Substitutions in a nanobody modelled against an Arenibacter heavy-metal-associated domain

The starting design is a 125-residue nanobody (VHH) that sits mainly against the β-strands of its target, a heavy-metal-associated domain-containing protein from Arenibacter. The target sequence may represent a single domain of that protein. All structures and binding effects described here are computed, not measured.

Target sequence: MWAVAKIQHLKTDADRLKIIRNLNRILDIRVVDVDVLEGKLFFRYKNSFAFEQAKRELYRIGYPMITYTRSGEPNESTDQSYWT

Starting design: QVQLQESGGGLVQPGGSLRLSCAASGFTISDYTMGWFRQAPGKEREFVAASLGEIPYTNYADSVKGRFTISTDNAKNTVYLQMNSLNSGDTAVYYCAALARLGVKRLRPEDYDYWGQGTQVTVSS

Computed backbone of the complex, before any changes:
Amino acid sequence: MWAVAKIQHLKTDADRLKIIRNLNRILDIRVVDVDVLEGKLFFRYKNSFAFEQAKRELYRIGYPMITYTRSGEPNESTDQSYWT
Amino acid sequence: QVQLQESGGGLVQPGGSLRLSCAASGFTISDYTMGWFRQAPGKEREFVAASLGEIPYTNYADSVKGRFTISTDNAKNTVYLQMNSLNSGDTAVYYCAALARLGVKRLRPEDYDYWGQGTQVTVSS
Repeated sequence: MWAVAKIQHLKTDADRLKIIRNLNRILDIRVVDVDVLEGKLFFRYKNSFAFEQAKRELYRIGYPMITYTRSGEPNESTDQSYWT
Repeated sequence: QVQLQESGGGLVQPGGSLRLSCAASGFTISDYTMGWFRQAPGKEREFVAASLGEIPYTNYADSVKGRFTISTDNAKNTVYLQMNSLNSGDTAVYYCAALARLGVKRLRPEDYDYWGQGTQVTVSS
């Protein structure tokens, strides 16, 4: 499964590296790429639990998801995370 | 063995439409960055469009935005380029390219590992 997320405070290569390092510690997450210019994170995840772990970790380290689109969702979602 | 085979090129009048196909074998396009490039006579090969495997994220050259659409059919392992509102500036050999990694903003020919043979598109009155 894949996700594309707009990330708050993602503005520099240092932000990108911090996000990559922290998300790569999550077992069922694989970072695909980080686009600093557009403030977007591209990643794959194994299940909905892993997606929520990535979302919580991003919030914890100061880079919350603003909006996101993921596999099987009909519409872009906000950081009120339990939308369908 | 990785192979890319383009098809669908031809002669078309200005304002017309054409759809190019790129049949891929030896790999699964859902895991690859796929690109379309073109080369007009006497010019360097230039970026046209790219897709990010199964992720619905696409890039277009400014000269084709709104007129061209890249798409994929994972079941047929095929990438398409729908070209609408064609003009003489679109006349070129079009190439399908593949990169064995997912990566955004792969806009240069040197970013790609595998190439098809090209298909000629000619826009003339």

Residues are numbered sequentially along each chain, not by an antibody scheme. In the binder's CDR1, the S30 backbone hydrogen-bonds to target R44, and D31 forms a salt bridge with the same arginine. In CDR2, E54 also pairs with target R44 and joins I55 and P56 around target W2. Binder I55 also touches target V32, L52 and Y57 lie against target F42, and Y57 hydrogen-bonds to target E38. In CDR3, L102 meets target V32, V104 rests on target D33, D35 and F42, and K105 forms a salt bridge with target D35.

Each candidate is made from and compared with the parent, meaning the best design up to that point.

1. For the L52->Y + E54->H + L102->G candidate, the predicted strength of binding shrinks sharply. In the parent, the two leucines cover target F42 and V32, while E54 lies against target W2 and pairs with target R44. The candidate cannot be placed reliably on the target, so its contacts are unknown. Crowding at position 52, loss of the negative charge at 54 and loss of the side chain at 102 are all plausible costs, but they cannot be separated. The starting design remains the parent.

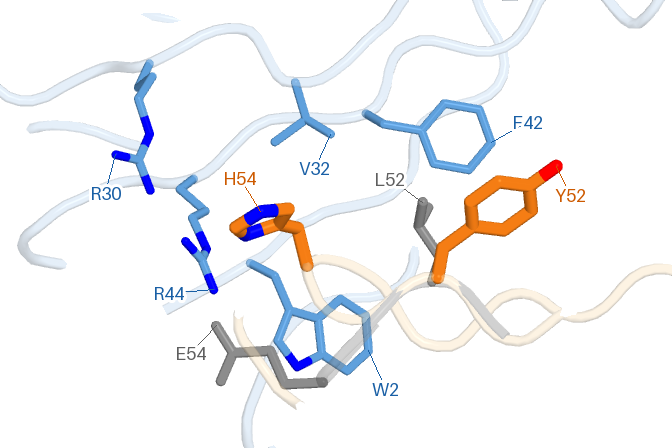
E54->H and L52->Y are overlaid on the parent's pose near target W2, F42 and R44, with old side chains gray, new ones orange and target residues blue. In every panel, a dashed line is a polar contact in that particular model; the text counts only contacts that most of the models share.

2. In comparison to the parent, the binder carrying A100->R + R101->Q + V104->Q shows a gain in predicted affinity. Position 100 has no stable contact before or after. Q101 settles against target V32, whereas R101 has no consistent partner. Q104 only grazes target R16, V32 and D33, giving up the valine's packing and its backbone hydrogen bond to target D33. The binder also shifts: L102 leaves target V32, I55 reaches target F42, and the G103 backbone gains hydrogen bonds to target R16 and the backbone of target V31. This new seating may explain the gain, although no single substitution can be credited. All three are carried forward.

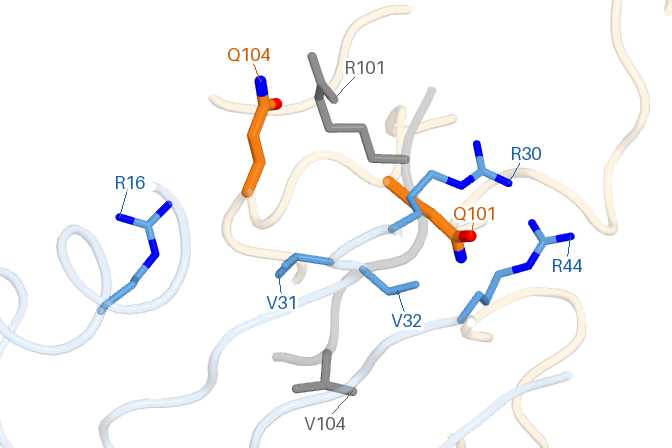
V104->Q and R101->Q are shown near target R16, V31 and V32, with the old binder overlaid on the new pose.

3. With G103->N in place, modelled binding is much weaker than for the parent. Binder G103 makes backbone-to-backbone hydrogen bonds with target V31 and V32, and its backbone also bonds to target R16. No dependable pose emerges with asparagine. Glycine allows close approach and backbone angles that are costly for other residues, so a side chain here probably disturbs the pairing with the target strand. G103 is retained.

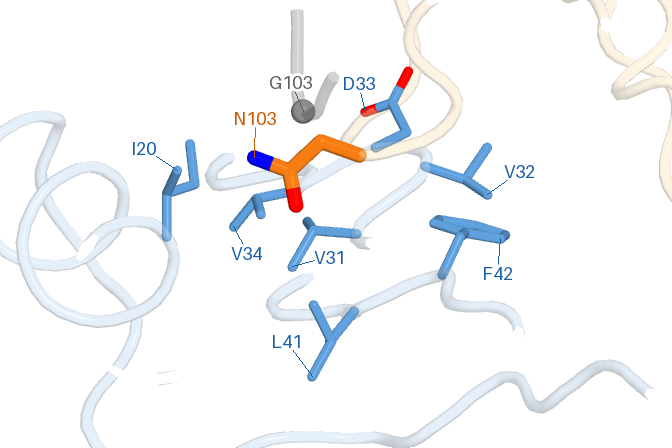
G103->N is overlaid on the parent's pose beside target I20, V31, V32 and D33.

4. The T33->R candidate is predicted to underperform the parent by a wide margin. Binder T33, in CDR1, only brushes target V32, and the arginine variant has no well-defined placement. A residue with little direct contact may still occupy a confined space, and the long, charged arginine may not fit where threonine does. The substitution is dropped.

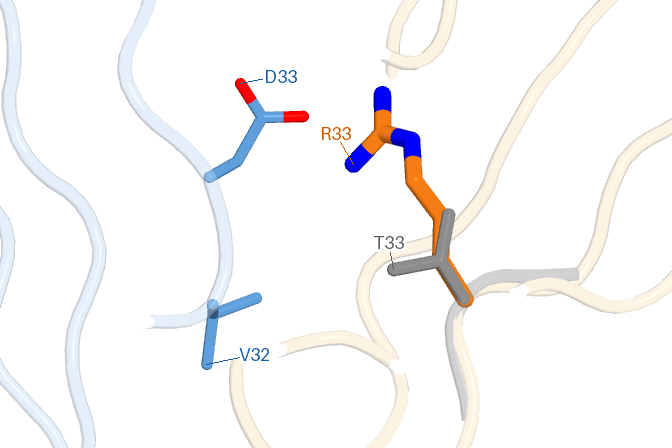
T33->R is overlaid on the parent's pose next to target V32 and D33.

5. For the E54->F + P56->W + Q101->Y candidate, computed binding strength falls steeply. In the parent, E54 hydrogen-bonds to the backbone of target M1, touches target W2 and forms a salt bridge with target R44. Binder P56 also rests on target W2, and Q101 on target V32. The candidate's position on the target is uncertain. Phenylalanine cannot reproduce the glutamate's polar interactions, and three added aromatic side chains may overfill the interface, but their individual effects are unresolved. The parent is unchanged.

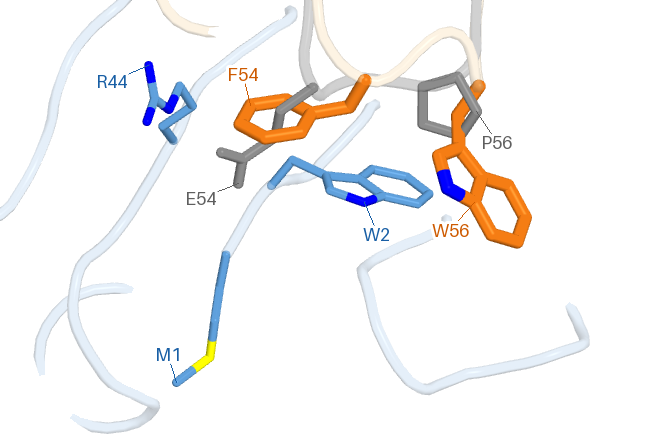
E54->F and P56->W are overlaid on the parent's pose around target M1, W2 and R44.

6. Relative to the parent, the binder carrying L107->Y gains predicted affinity. L107 has no lasting contact with the target, whereas Y107 hydrogen-bonds to target D35 and lies against target L37. Tyrosine appears to suit this mixed patch because its hydroxyl can donate a hydrogen bond to a carboxylate while its ring covers a nonpolar neighbour. As the only change, this substitution accounts for the gain, and the candidate becomes the parent.

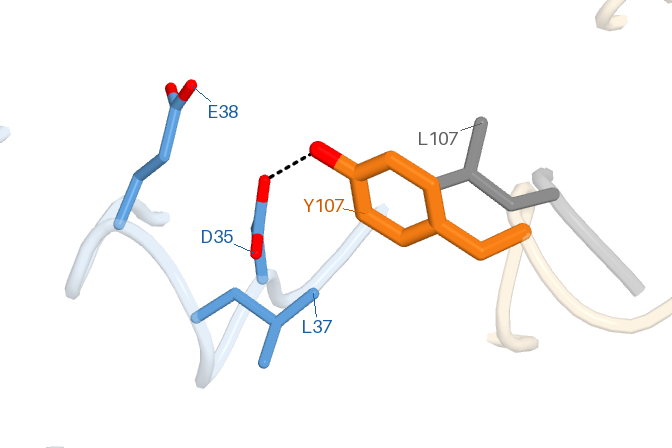
L107->Y is shown with target D35, L37 and E38.

7. With Y57->L in place, binding is expected to be far weaker than for the parent. Binder Y57 hydrogen-bonds to target E38 and packs against target F42, while the leucine variant yields no trustworthy pose. Leucine is hydrophobic but has neither a hydroxyl nor a flat ring, which suggests that nonpolar character alone is insufficient here. Y57 stays.

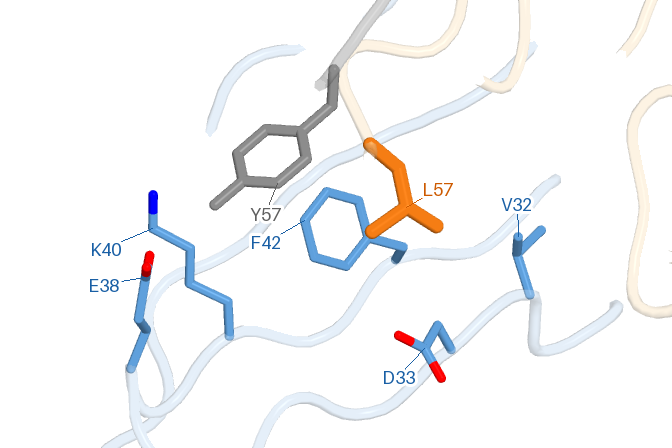
Y57->L is shown with target E38, K40 and F42.

8. The K105->N candidate outperforms the parent in predicted binding. In the parent's pose, K105 forms a salt bridge with target D13 but also lies against target R16, bringing two positive charges together. N105 makes only glancing contact with either residue. Elsewhere, binder L52 gains packing against target D33, and binder D31 loses its salt bridge to target R44. Relief of charge repulsion plausibly outweighs the lost ion pairs, so a salt bridge is best judged together with its neighbours. N105 is carried forward.

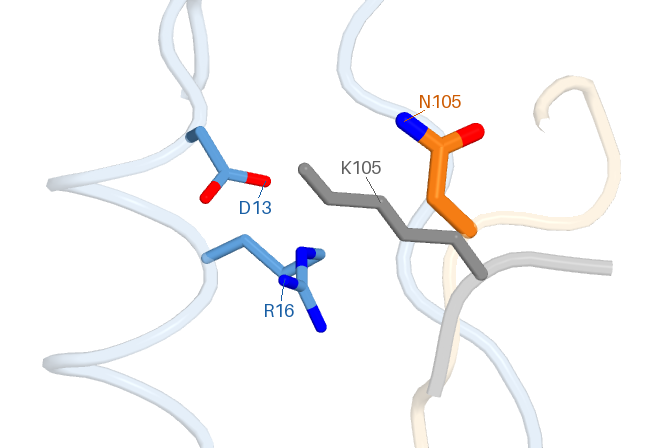
K105->N is shown with target D13 and R16.

9. For the Y57->D candidate, modelled binding strength drops greatly. In this parent, Y57 hydrogen-bonds to target E38 and K40 and lies against target F42 and W83. Aspartate keeps only the contact with target F42. It is probably too short to span the site, and its charge may be unfavorable near target E38. Together with candidate 7, this points to a need for tyrosine's combination of ring and hydroxyl. The parent is kept.

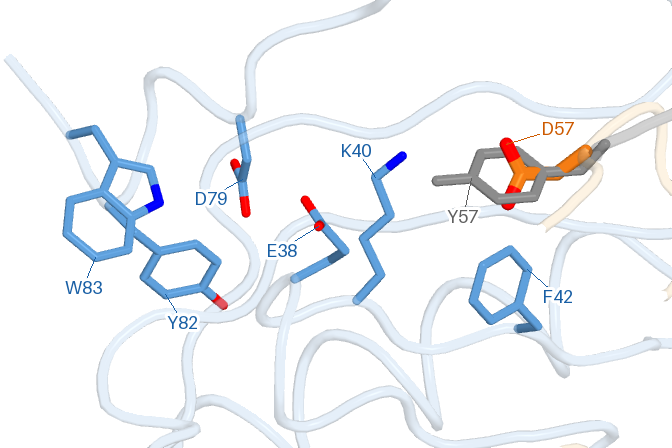
Y57->D is shown with target E38, K40, F42 and W83.

10. Compared with the parent, the binder carrying P109->A shows essentially no change in predicted affinity. Neither residue makes a persistent contact with the target, and the result suggests that the proline's rigidity is not essential to this part of CDR3. The substitution is not carried forward.

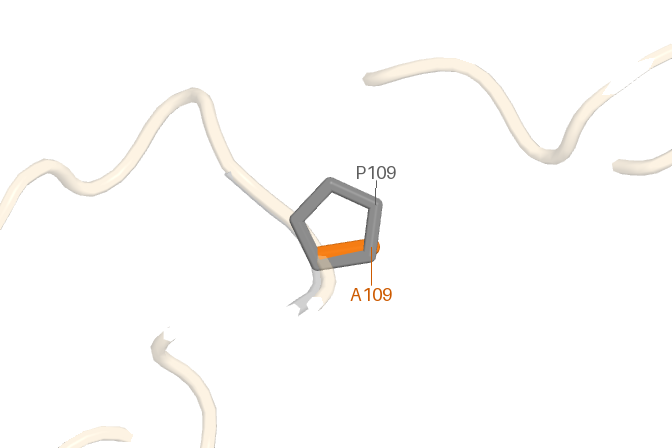
P109->A is shown with no target residue close enough to be drawn.

11. With P56->L in place, computed binding is much weaker than for the parent. Binder P56 sits against target W2, and the leucine variant cannot be positioned with confidence. Proline packs well on aromatic rings and restricts the backbone, so leucine may lose the local fit, the shape of CDR2 or both. Unlike P109, this proline lies in the interface, and it is retained.

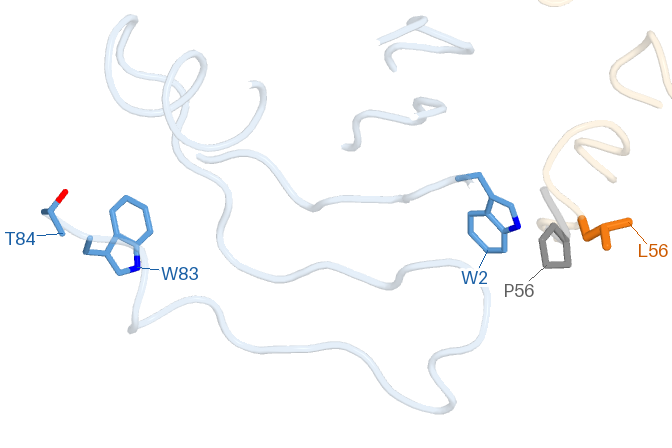
P56->L is shown with target W2, W83 and T84.

12. The substitution set P56->T + N59->H + G103->Q is predicted to fall far short of the parent. It replaces the proline on target W2, an asparagine that scarcely reaches target E38, and the glycine bonded to target R16, V31 and V32. No reliable pose is obtained. The loss is consistent with the sensitivity of positions 103 and 56 in candidates 3 and 11, but it cannot be assigned to either, and the effect of H59 is unknown. None of the set is kept.

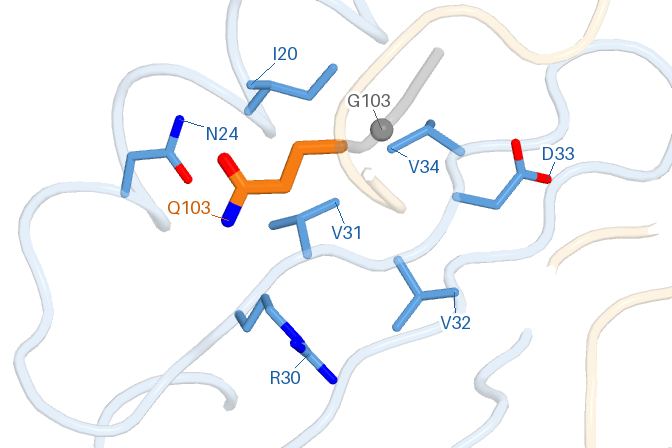
G103->Q is shown with target I20, N24, V31 and V32.

13. For the I55->Y + Y57->M + Q101->W candidate, expected binding strength declines sharply. In the parent, I55 fits among target W2, V32 and F42, Y57 engages target E38, K40, F42 and W83, and Q101 touches target V32. The candidate's binding geometry is unresolved. Larger side chains at 55 and 101 may crowd the area around target V32, and methionine lacks the tyrosine's ring and hydroxyl. Any of these could contribute, and the parent stands.

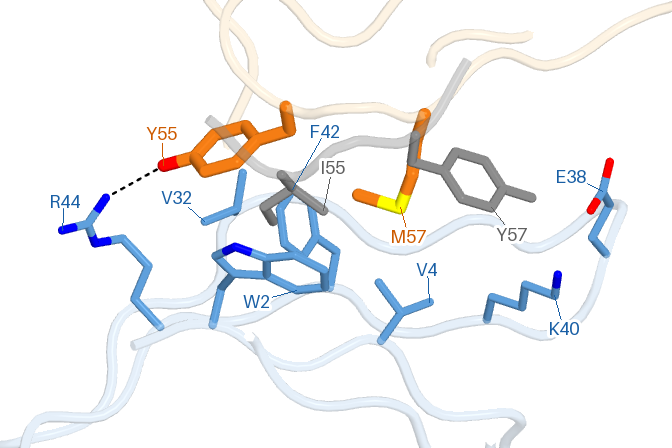
I55->Y and Y57->M are shown with target W2, V32, E38, K40 and F42.

14. Against the parent, the binder carrying I55->M shows a large loss of predicted affinity. Isoleucine occupies the hydrophobic patch formed by target W2, V32 and F42, whereas the methionine variant has no credible placement. Both residues are nonpolar and similar in volume, so shape is the likely difference: the compact, β-branched isoleucine may fit where a longer, more flexible chain does not. I55 is retained.

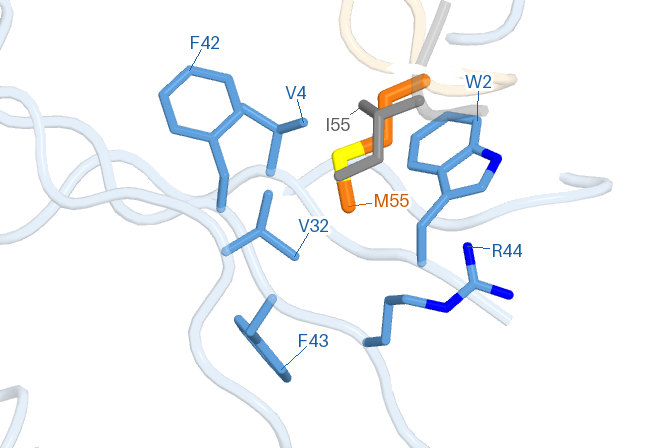
I55->M is shown with target W2, V4, V32 and F42.

15. With G103->W in place, modelled binding is far weaker than for the parent. The binder shifts, and position 103 exchanges its hydrogen bonds to target R16, V31 and V32 for a backbone hydrogen bond to target D33 and packing against target D35 and F42. Binder E54 gains a salt bridge with target R30 and contact with target V32, and Y57 reaches target V4. Meanwhile, L52 and R106 lose their packing against target D33, and Q101 leaves target V32. The new contacts apparently do not compensate for the lost backbone pairing and packing, in keeping with the other replacements of this glycine. G103 stays.

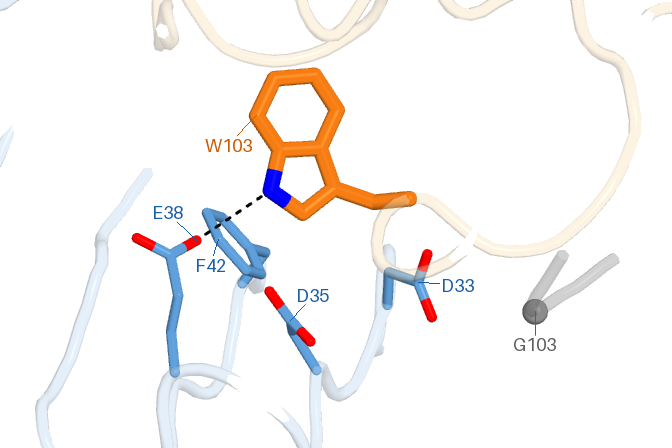
G103->W is shown near target D33, D35 and F42, with the old binder overlaid on the new pose.

16. The substitution set Q101->R + Y107->N + E110->S greatly underperforms the parent in predicted binding. R101 only skims target V32, against which Q101 packs. N107 keeps the hydrogen bond to target D35 but loses the tyrosine's packing against target D35 and L37, and position 110 has no stable contact in either form. Elsewhere, N59 gains a hydrogen bond to target E38 and L102 meets target R30, while L52 leaves target D33 and E54 loses its salt bridge to target R44. Reduced packing and the lost ion pair are plausible causes, though no substitution is isolated. The parent is kept.

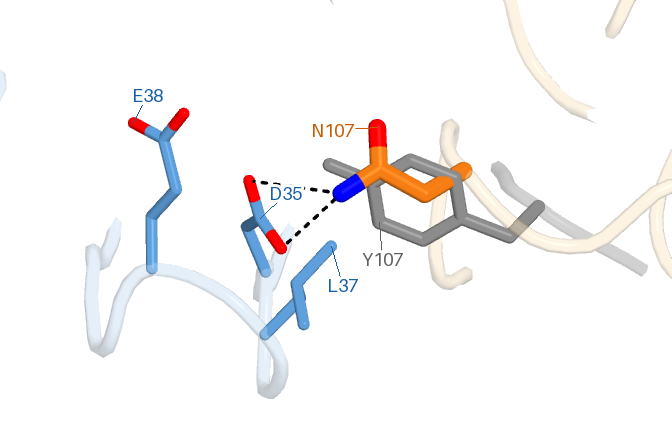
Y107->N is shown with target D35, L37 and E38.

The best design overall is candidate 8, which carries A100->R + R101->Q + V104->Q + K105->N + L107->Y relative to the start. It is predicted to bind far better than the starting design, and its interface is modelled with confidence.

Final design: QVQLQESGGGLVQPGGSLRLSCAASGFTISDYTMGWFRQAPGKEREFVAASLGEIPYTNYADSVKGRFTISTDNAKNTVYLQMNSLNSGDTAVYYCAALRQLGQNRYRPEDYDYWGQGTQVTVSS

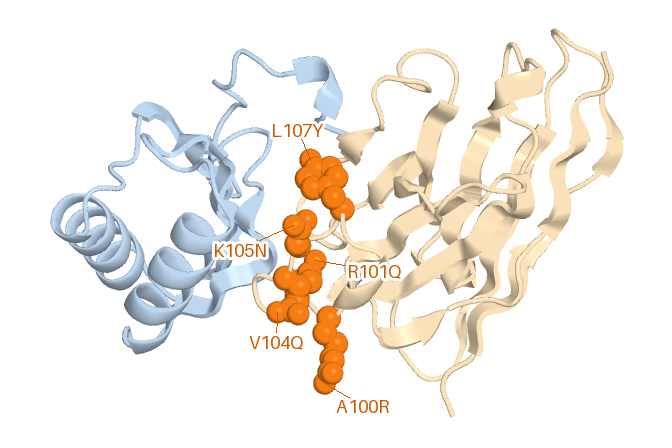
The whole final complex is shown with the target pale blue, the binder pale orange and the side chains that differ from the start as orange spheres.

Against this target, the predictions favor an interface carried by CDR2 and CDR3. In CDR2, they favor a branched isoleucine at 55 on target W2, V32 and F42, a proline at 56 on target W2, and a tyrosine at 57 that packs against target F42 and W83 while hydrogen-bonding to target E38 and K40. Binder L52 adds packing against target D33 and F42, and the acidic E54 pairs with target R44, although neither is varied alone.

In CDR3, they favor glycine at 103 for backbone pairing with target V31 and V32, neutral asparagine over lysine at 105 beside target R16, and tyrosine at 107 to engage target D35 and L37. Binder Q101 covers target V32 but is changed only in combination, and R106, which is never varied, forms salt bridges with target D33 and D35.

The predictions argue against adding a side chain at binder position 103, placing arginine at 33 or keeping a positive charge at 105. They also disfavor the combinations that add bulky aromatics around target W2 and V32, and even seemingly mild hydrophobic replacements at binder positions 55 to 57, where shape appears to matter as much as chemistry.